Designing a minibinder against a fungal tetratricopeptide repeat protein

A phenylalanine on one of the target's loops sat against a cluster of side chains from this 90-residue minibinder. The target was a tetratricopeptide repeat domain-containing protein from Aureobasidium melanogenum, possibly just one domain of it. All structures and binding effects here were computed, and only experiments could confirm them.

Target sequence: MAEDTRPAFWDAIPINLRNAIEQTVPATILQEKLPKSTEPESLQDKYKQLERLLKNLIRQEERANQRSARQPNQPQPVNPRPSSLIFPLAMLQTETKQYNLAEETYREILLANPPFGFDIAAGSNLIEVLNLQQKYAEAQRLGMQVLSQILKQLGMNSPQYLGCMRKVMQSLIGQNKGWEARQLWKRGMELVASIGDEWVKESDAMQEMGRKIDLLA

Starting binder: DEERDVDILVRLVEKELARFVKRRREYDPDYDFDPDEDPDFLKRIVRHLYRYIRRDQGFEIDFDDPDEVDRVVRMILNLLFLFPFRRRRR

That phenylalanine was the target's F116. Below, replaced residues always belong to the binder and their contact partners to the target. Each variant was made from the best design so far, and its replacements were kept only where stated.

1. E68Y and M75L changed helix 3 residues that both touched target F116. Against the target, this variant was predicted to perform far worse than the starting design. No reliable pose emerged. A bulky ring or a branched leucine may have fitted poorly around F116.

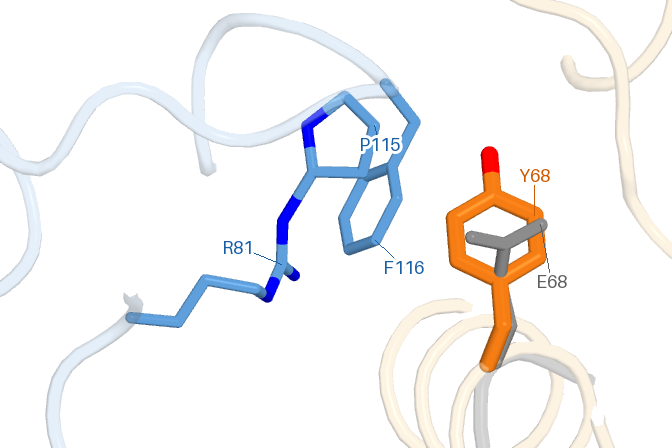
E68Y near target R81, P115 and F116, with the old side chain gray, the new one orange and target residues blue. In every panel, a dashed line is a polar contact in that particular model; the description keeps to bonds found in a majority of the models.

2. E68P again changed that F116 contact, while R86Y changed a tail residue lying against target K201. Relative to the starting design, the pair was predicted to bind better, and both were kept. The pose shifted, P68 had no steady partner, and Y86 met K201, E202 and A205, with a backbone hydrogen bond to E202. A neutral ring plausibly suited the lysine better than another positive charge, though neither replacement was tested alone.

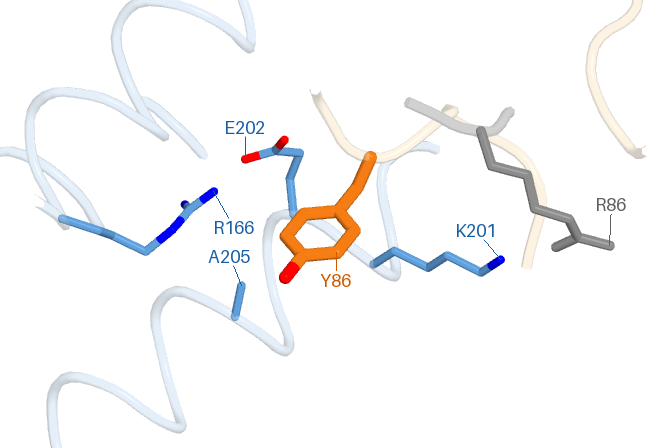
R86Y near target K201, E202 and A205, with the old binder overlaid on the new pose.

3. Y27N changed a helix 1 residue touching target P7, and D28E lengthened a loop residue salt-bridged to R18. The result was expected to be a poorer binder than the best design so far. Both contacts survived, but binder L49 lost L154 and Y52 lost its hydrogen bond to F116. Those distant changes offered no clear mechanism.

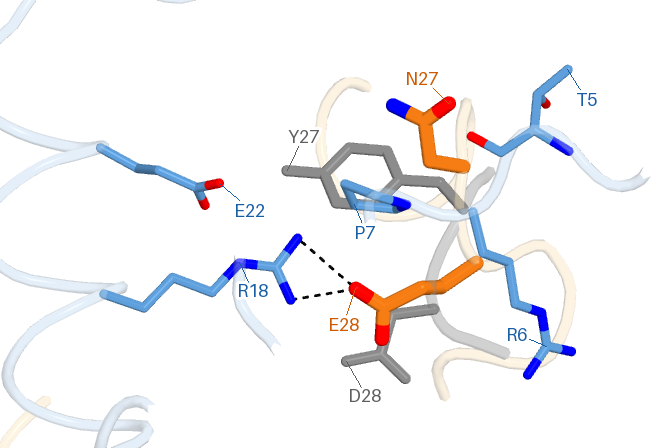
Y27N and D28E near target R6, P7, R18 and E22.

4. Y52H changed a helix 2 residue that touched target K152 and Q153 and hydrogen-bonded to the F116 backbone; F59Y changed a loop neighbor of F116. This variant was predicted to outperform the best design so far, and both replacements were kept. In a shifted pose, H52 retained K152 and Q153 without the hydrogen bond, while Y59 touched P115 and F116. The smaller ring at 52 may have let the binder settle differently.

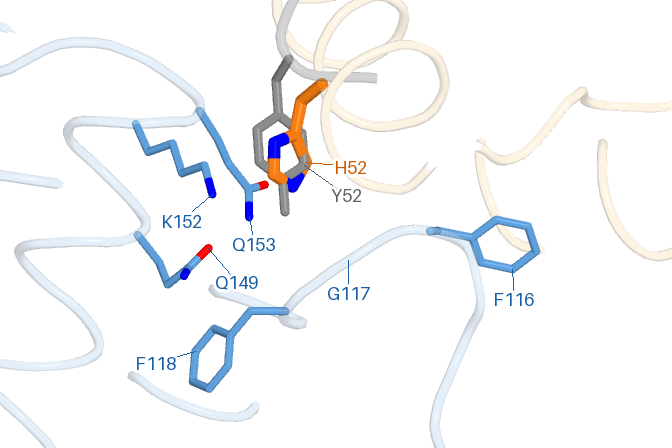
Y52H near target F116, K152 and Q153.

5. R24L and Q57L put leucines where helix 1 touched target I15 and helix 2 touched G117. Relative to the best design so far, they weakened the computed binding. L24 stayed on I15 and L57 moved to F116, but binder E26 lost its salt bridge to R18. Extra hydrophobicity apparently did not make up for losses elsewhere.

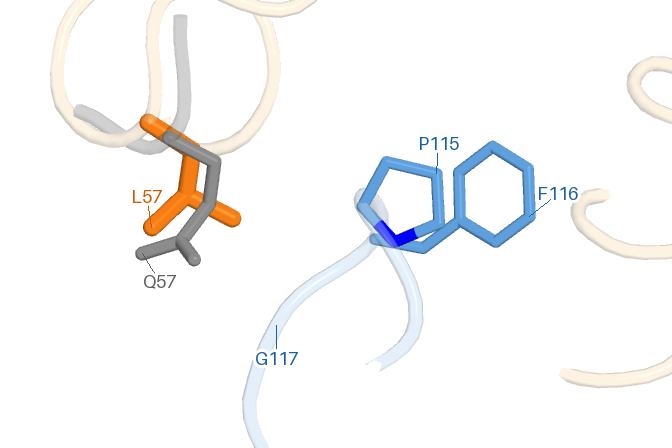
Q57L near target P115, F116 and G117.

6. F20R changed a helix 1 ring resting on target N19, and H48Y a helix 2 residue grazing Q153. The prediction was for a far poorer binder than the best design so far, with no dependable pose. Another positive charge near target R18 may have been unwelcome.

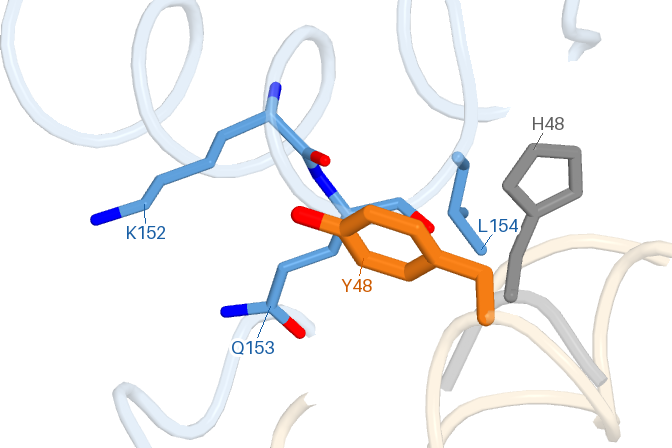
H48Y near target K152, Q153 and L154, overlaid on the earlier pose.

7. R23V removed a helix 1 arginine that lay against target R18, hydrogen-bonded to N19 and salt-bridged to E22. R71K changed a helix 3 residue touching R81 and F116. Modelled performance was far below the best design so far, and the binder's placement was uncertain. Valine could make neither polar interaction, which may have outweighed any relief from repulsion by R18.

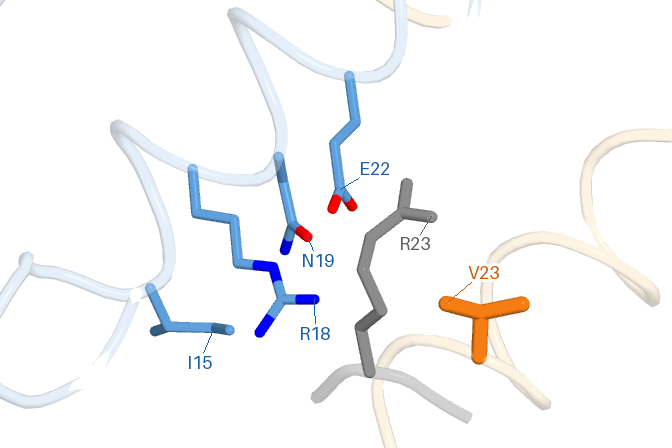
R23V near target R18, N19 and E22.

8. L49F enlarged a helix 2 residue touching target Q153 and L154, and R74D reversed a helix 3 charge beside S84. Compared with the best design so far, this pair was expected to bind far worse. F49 kept only Q153, and D74 had no steady partner. The ring may have fitted poorly, and aspartate was perhaps too short.

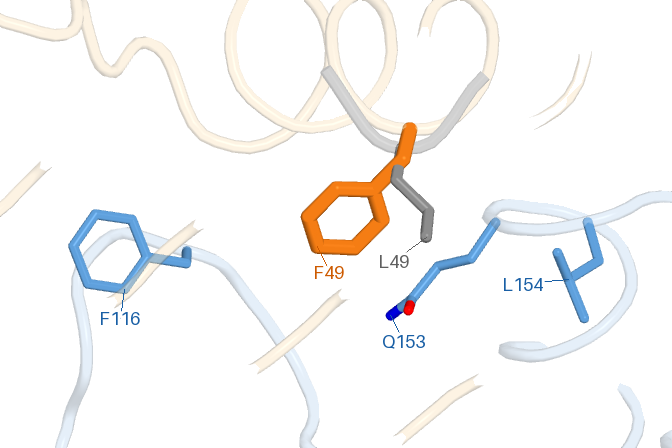
L49F near target F116, Q153 and L154.

9. D56K reversed a charge touching target K152, and F85Y added a hydroxyl to a tail ring against P159 and W199. This was modelled as a much poorer binder than the best design so far. Y85 kept both partners, but binder K56 and H52 lost K152, suggesting repulsion between the lysines.

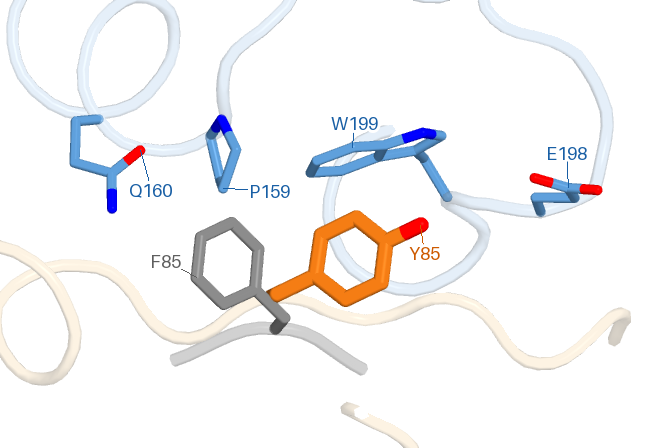
F85Y near target P159 and W199.

10. Y27A removed a ring that now touched target P14 and I15 and hydrogen-bonded to the W10 and I13 backbones. L77I changed a helix 3 residue brushing Q23. The variant was predicted to perform far worse than the best design so far, without a convincing pose. Losing tyrosine's broad surface and hydroxyl seemed the likelier cause.

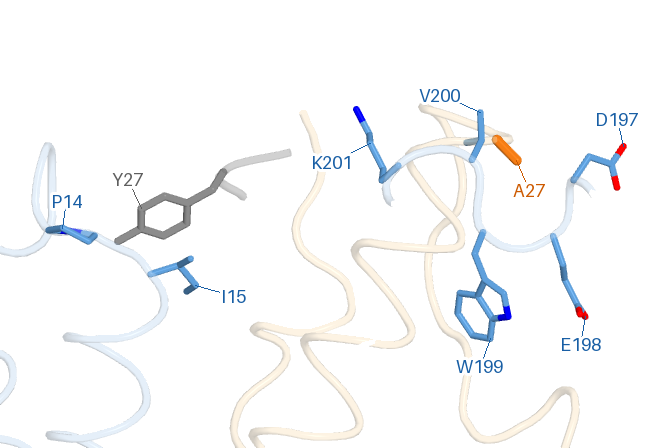
Y27A overlaid on the earlier pose, near target P14, I15 and W199.

11. R23K altered the arginine contacting target R18, N19 and E22, while F83Q changed a tail ring against S124 and Q160. Computed binding was far weaker than for the best design so far, and no trustworthy pose appeared. Lysine kept the charge but perhaps not arginine's hydrogen-bonding geometry, and glutamine gave up hydrophobic surface.

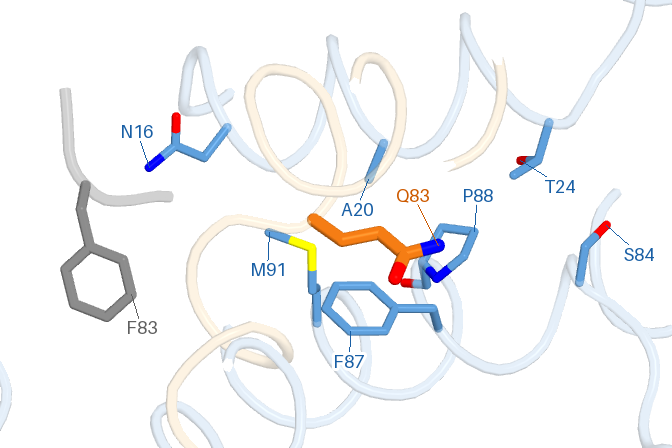
F83Q overlaid on the earlier pose, near target N16, F87 and M91.

12. Q57L revisited the contact with target G117, alongside N78D, at a helix 3 residue that hydrogen-bonded to Q23 and touched F87. The pair was expected to make a far poorer binder than the best design so far, with unresolved placement. Since Q57L had allowed a pose in variant 5, I suspected the new charge beside F87.

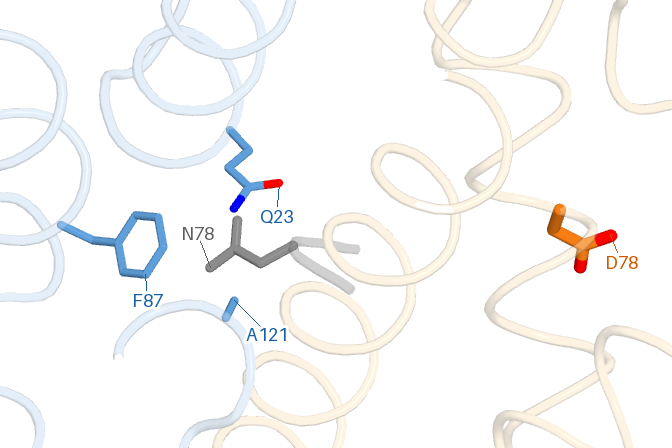
N78D near target Q23, F87 and A121, overlaid on the earlier pose.

13. I53L reshaped a helix 2 contact with target F116, and R87D reversed a tail charge skimming E198 and W199. Predicted performance fell far short of the best design so far. The pose shifted and neither new residue held a partner. Leucine may have mismatched F116, and E198 may have repelled aspartate.

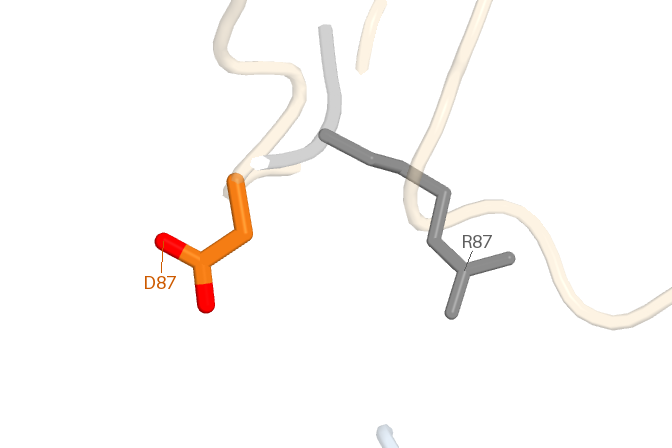
R87D with the old binder overlaid on the new pose and no target residue close enough to draw.

14. P29R changed a loop residue with no steady partner, and P68E restored glutamate where proline now touched target F116. Relative to the best design so far, this variant was predicted to bind better, and both replacements were kept. R29 had no steady partner either, E68 touched F116, and binder L82 gained S124 and Q160. Removing the prolines may have helped the backbone settle, but the contacts left the cause open.

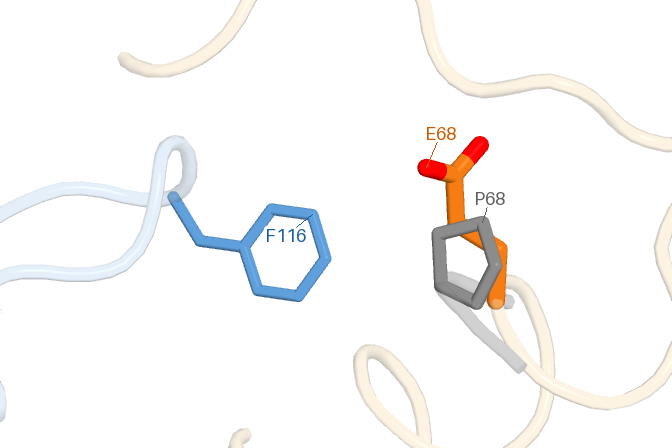
P68E beside target F116.

15. L79V shortened a helix 3 residue against target I120, L154 and Q160, and R88I removed a tail salt bridge to D197. This variant was expected to be on par with the best design so far and was not kept. V79 retained those partners and the backbone hydrogen bond to Q160, while I88 had no steady contact. The salt bridge seemed dispensable here.

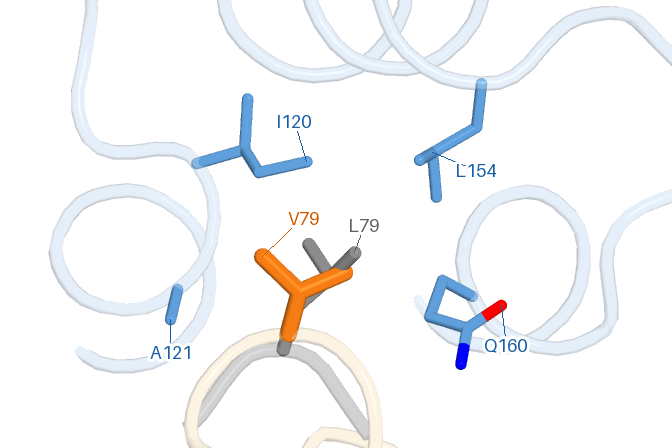
L79V near target I120, L154 and Q160.

16. R88V also removed the bridge to target D197, while R90A changed a terminal residue with no steady partner. The variant was predicted to perform far worse than the best design so far. Neither new residue held a contact, and binder L49 lost L154. Given variant 15, the missing bridge alone could not explain this.

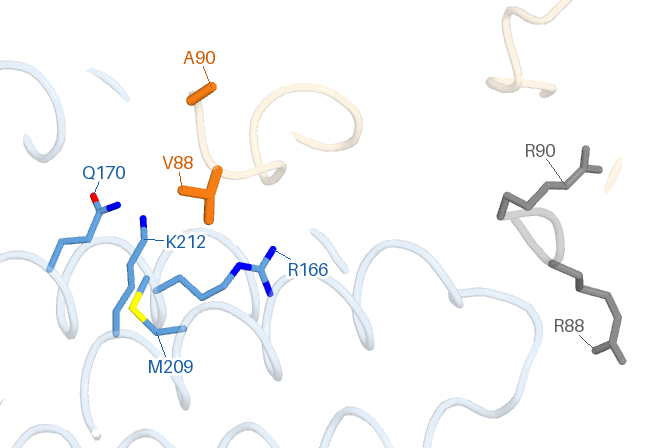
R88V and R90A near target R166, M209 and K212, with the old binder overlaid on the new pose.

17. I53M changed the isoleucine against target F116, and R88Y the arginine paired with D197. Relative to the best design so far, modelled binding was far weaker, with no credible pose. Together with variant 13, this hinted that isoleucine's shape mattered, though the tail changed both times.

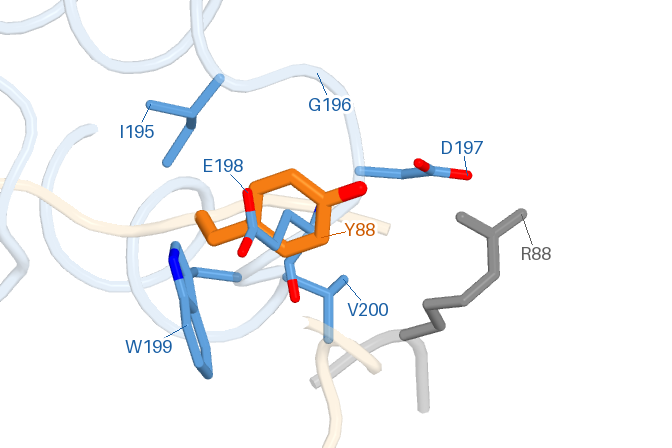
R88Y near target D197, E198 and W199, overlaid on the earlier pose.

18. N78H changed the asparagine contacting target Q23 and F87, and F83M a ring now against P159 and W199. This was predicted to be a far poorer binder than the best design so far. H78 touched F87 and A121 but lost the Q23 hydrogen bond, and M83 lost W199. Either loss could have contributed.

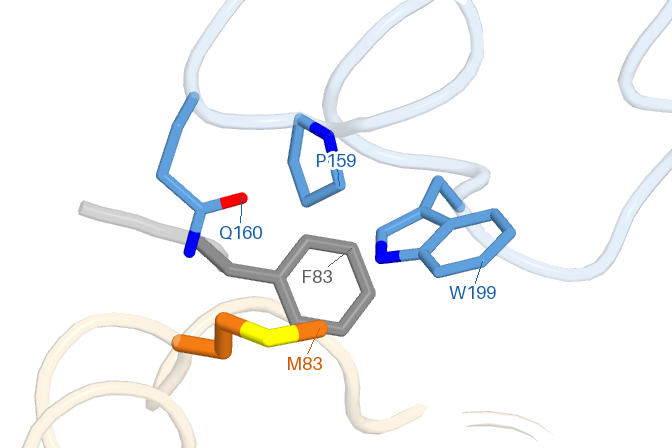
F83M near target P159, Q160 and W199.

The overall best was variant 14, which differed from the start by P29R, Y52H, F59Y and R86Y. It had a confidently modelled interface and was predicted to bind far better than the starting design.

Final binder: DEERDVDILVRLVEKELARFVKRRREYDRDYDFDPDEDPDFLKRIVRHLYRHIRRDQGYEIDFDDPDEVDRVVRMILNLLFLFPFYRRRR

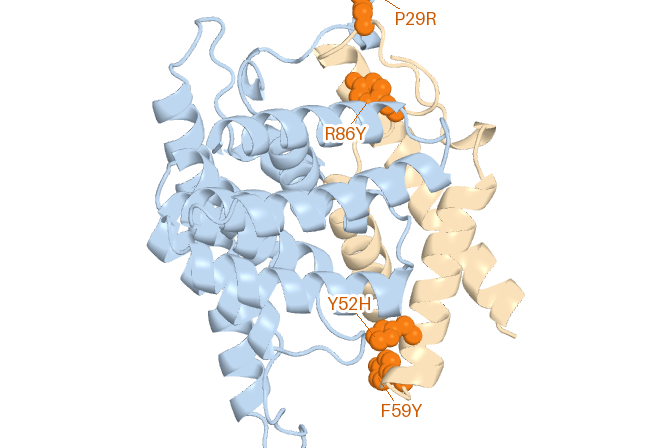
The final complex, with the target pale blue, the binder pale orange and side chains that differ from the start as orange spheres.

Although paired replacements made individual credit uncertain, the predictions favored surrounding target F116 with binder I53, Y59, V72 and M75, plus the long side chains of E68 and R71. They also favored aliphatic residues at binder 49 and 79 against target L154, with histidine at 52 and an acid at 56 near target K152.

On helix 1, the favored binder residues were R23 for target N19 and E22, E26 for target R18, and aromatic rings at 20 and 27. Further along, the predictions preferred neutral N78 for target Q23, a long R74 reaching target S84, F83 against target P159 and W199, and Y86 against target K201. They argued against reversing charges at binder 56, 74 or 87, removing the rings at 20, 27 or 83, and reshaping the hydrophobic side chains around target F116.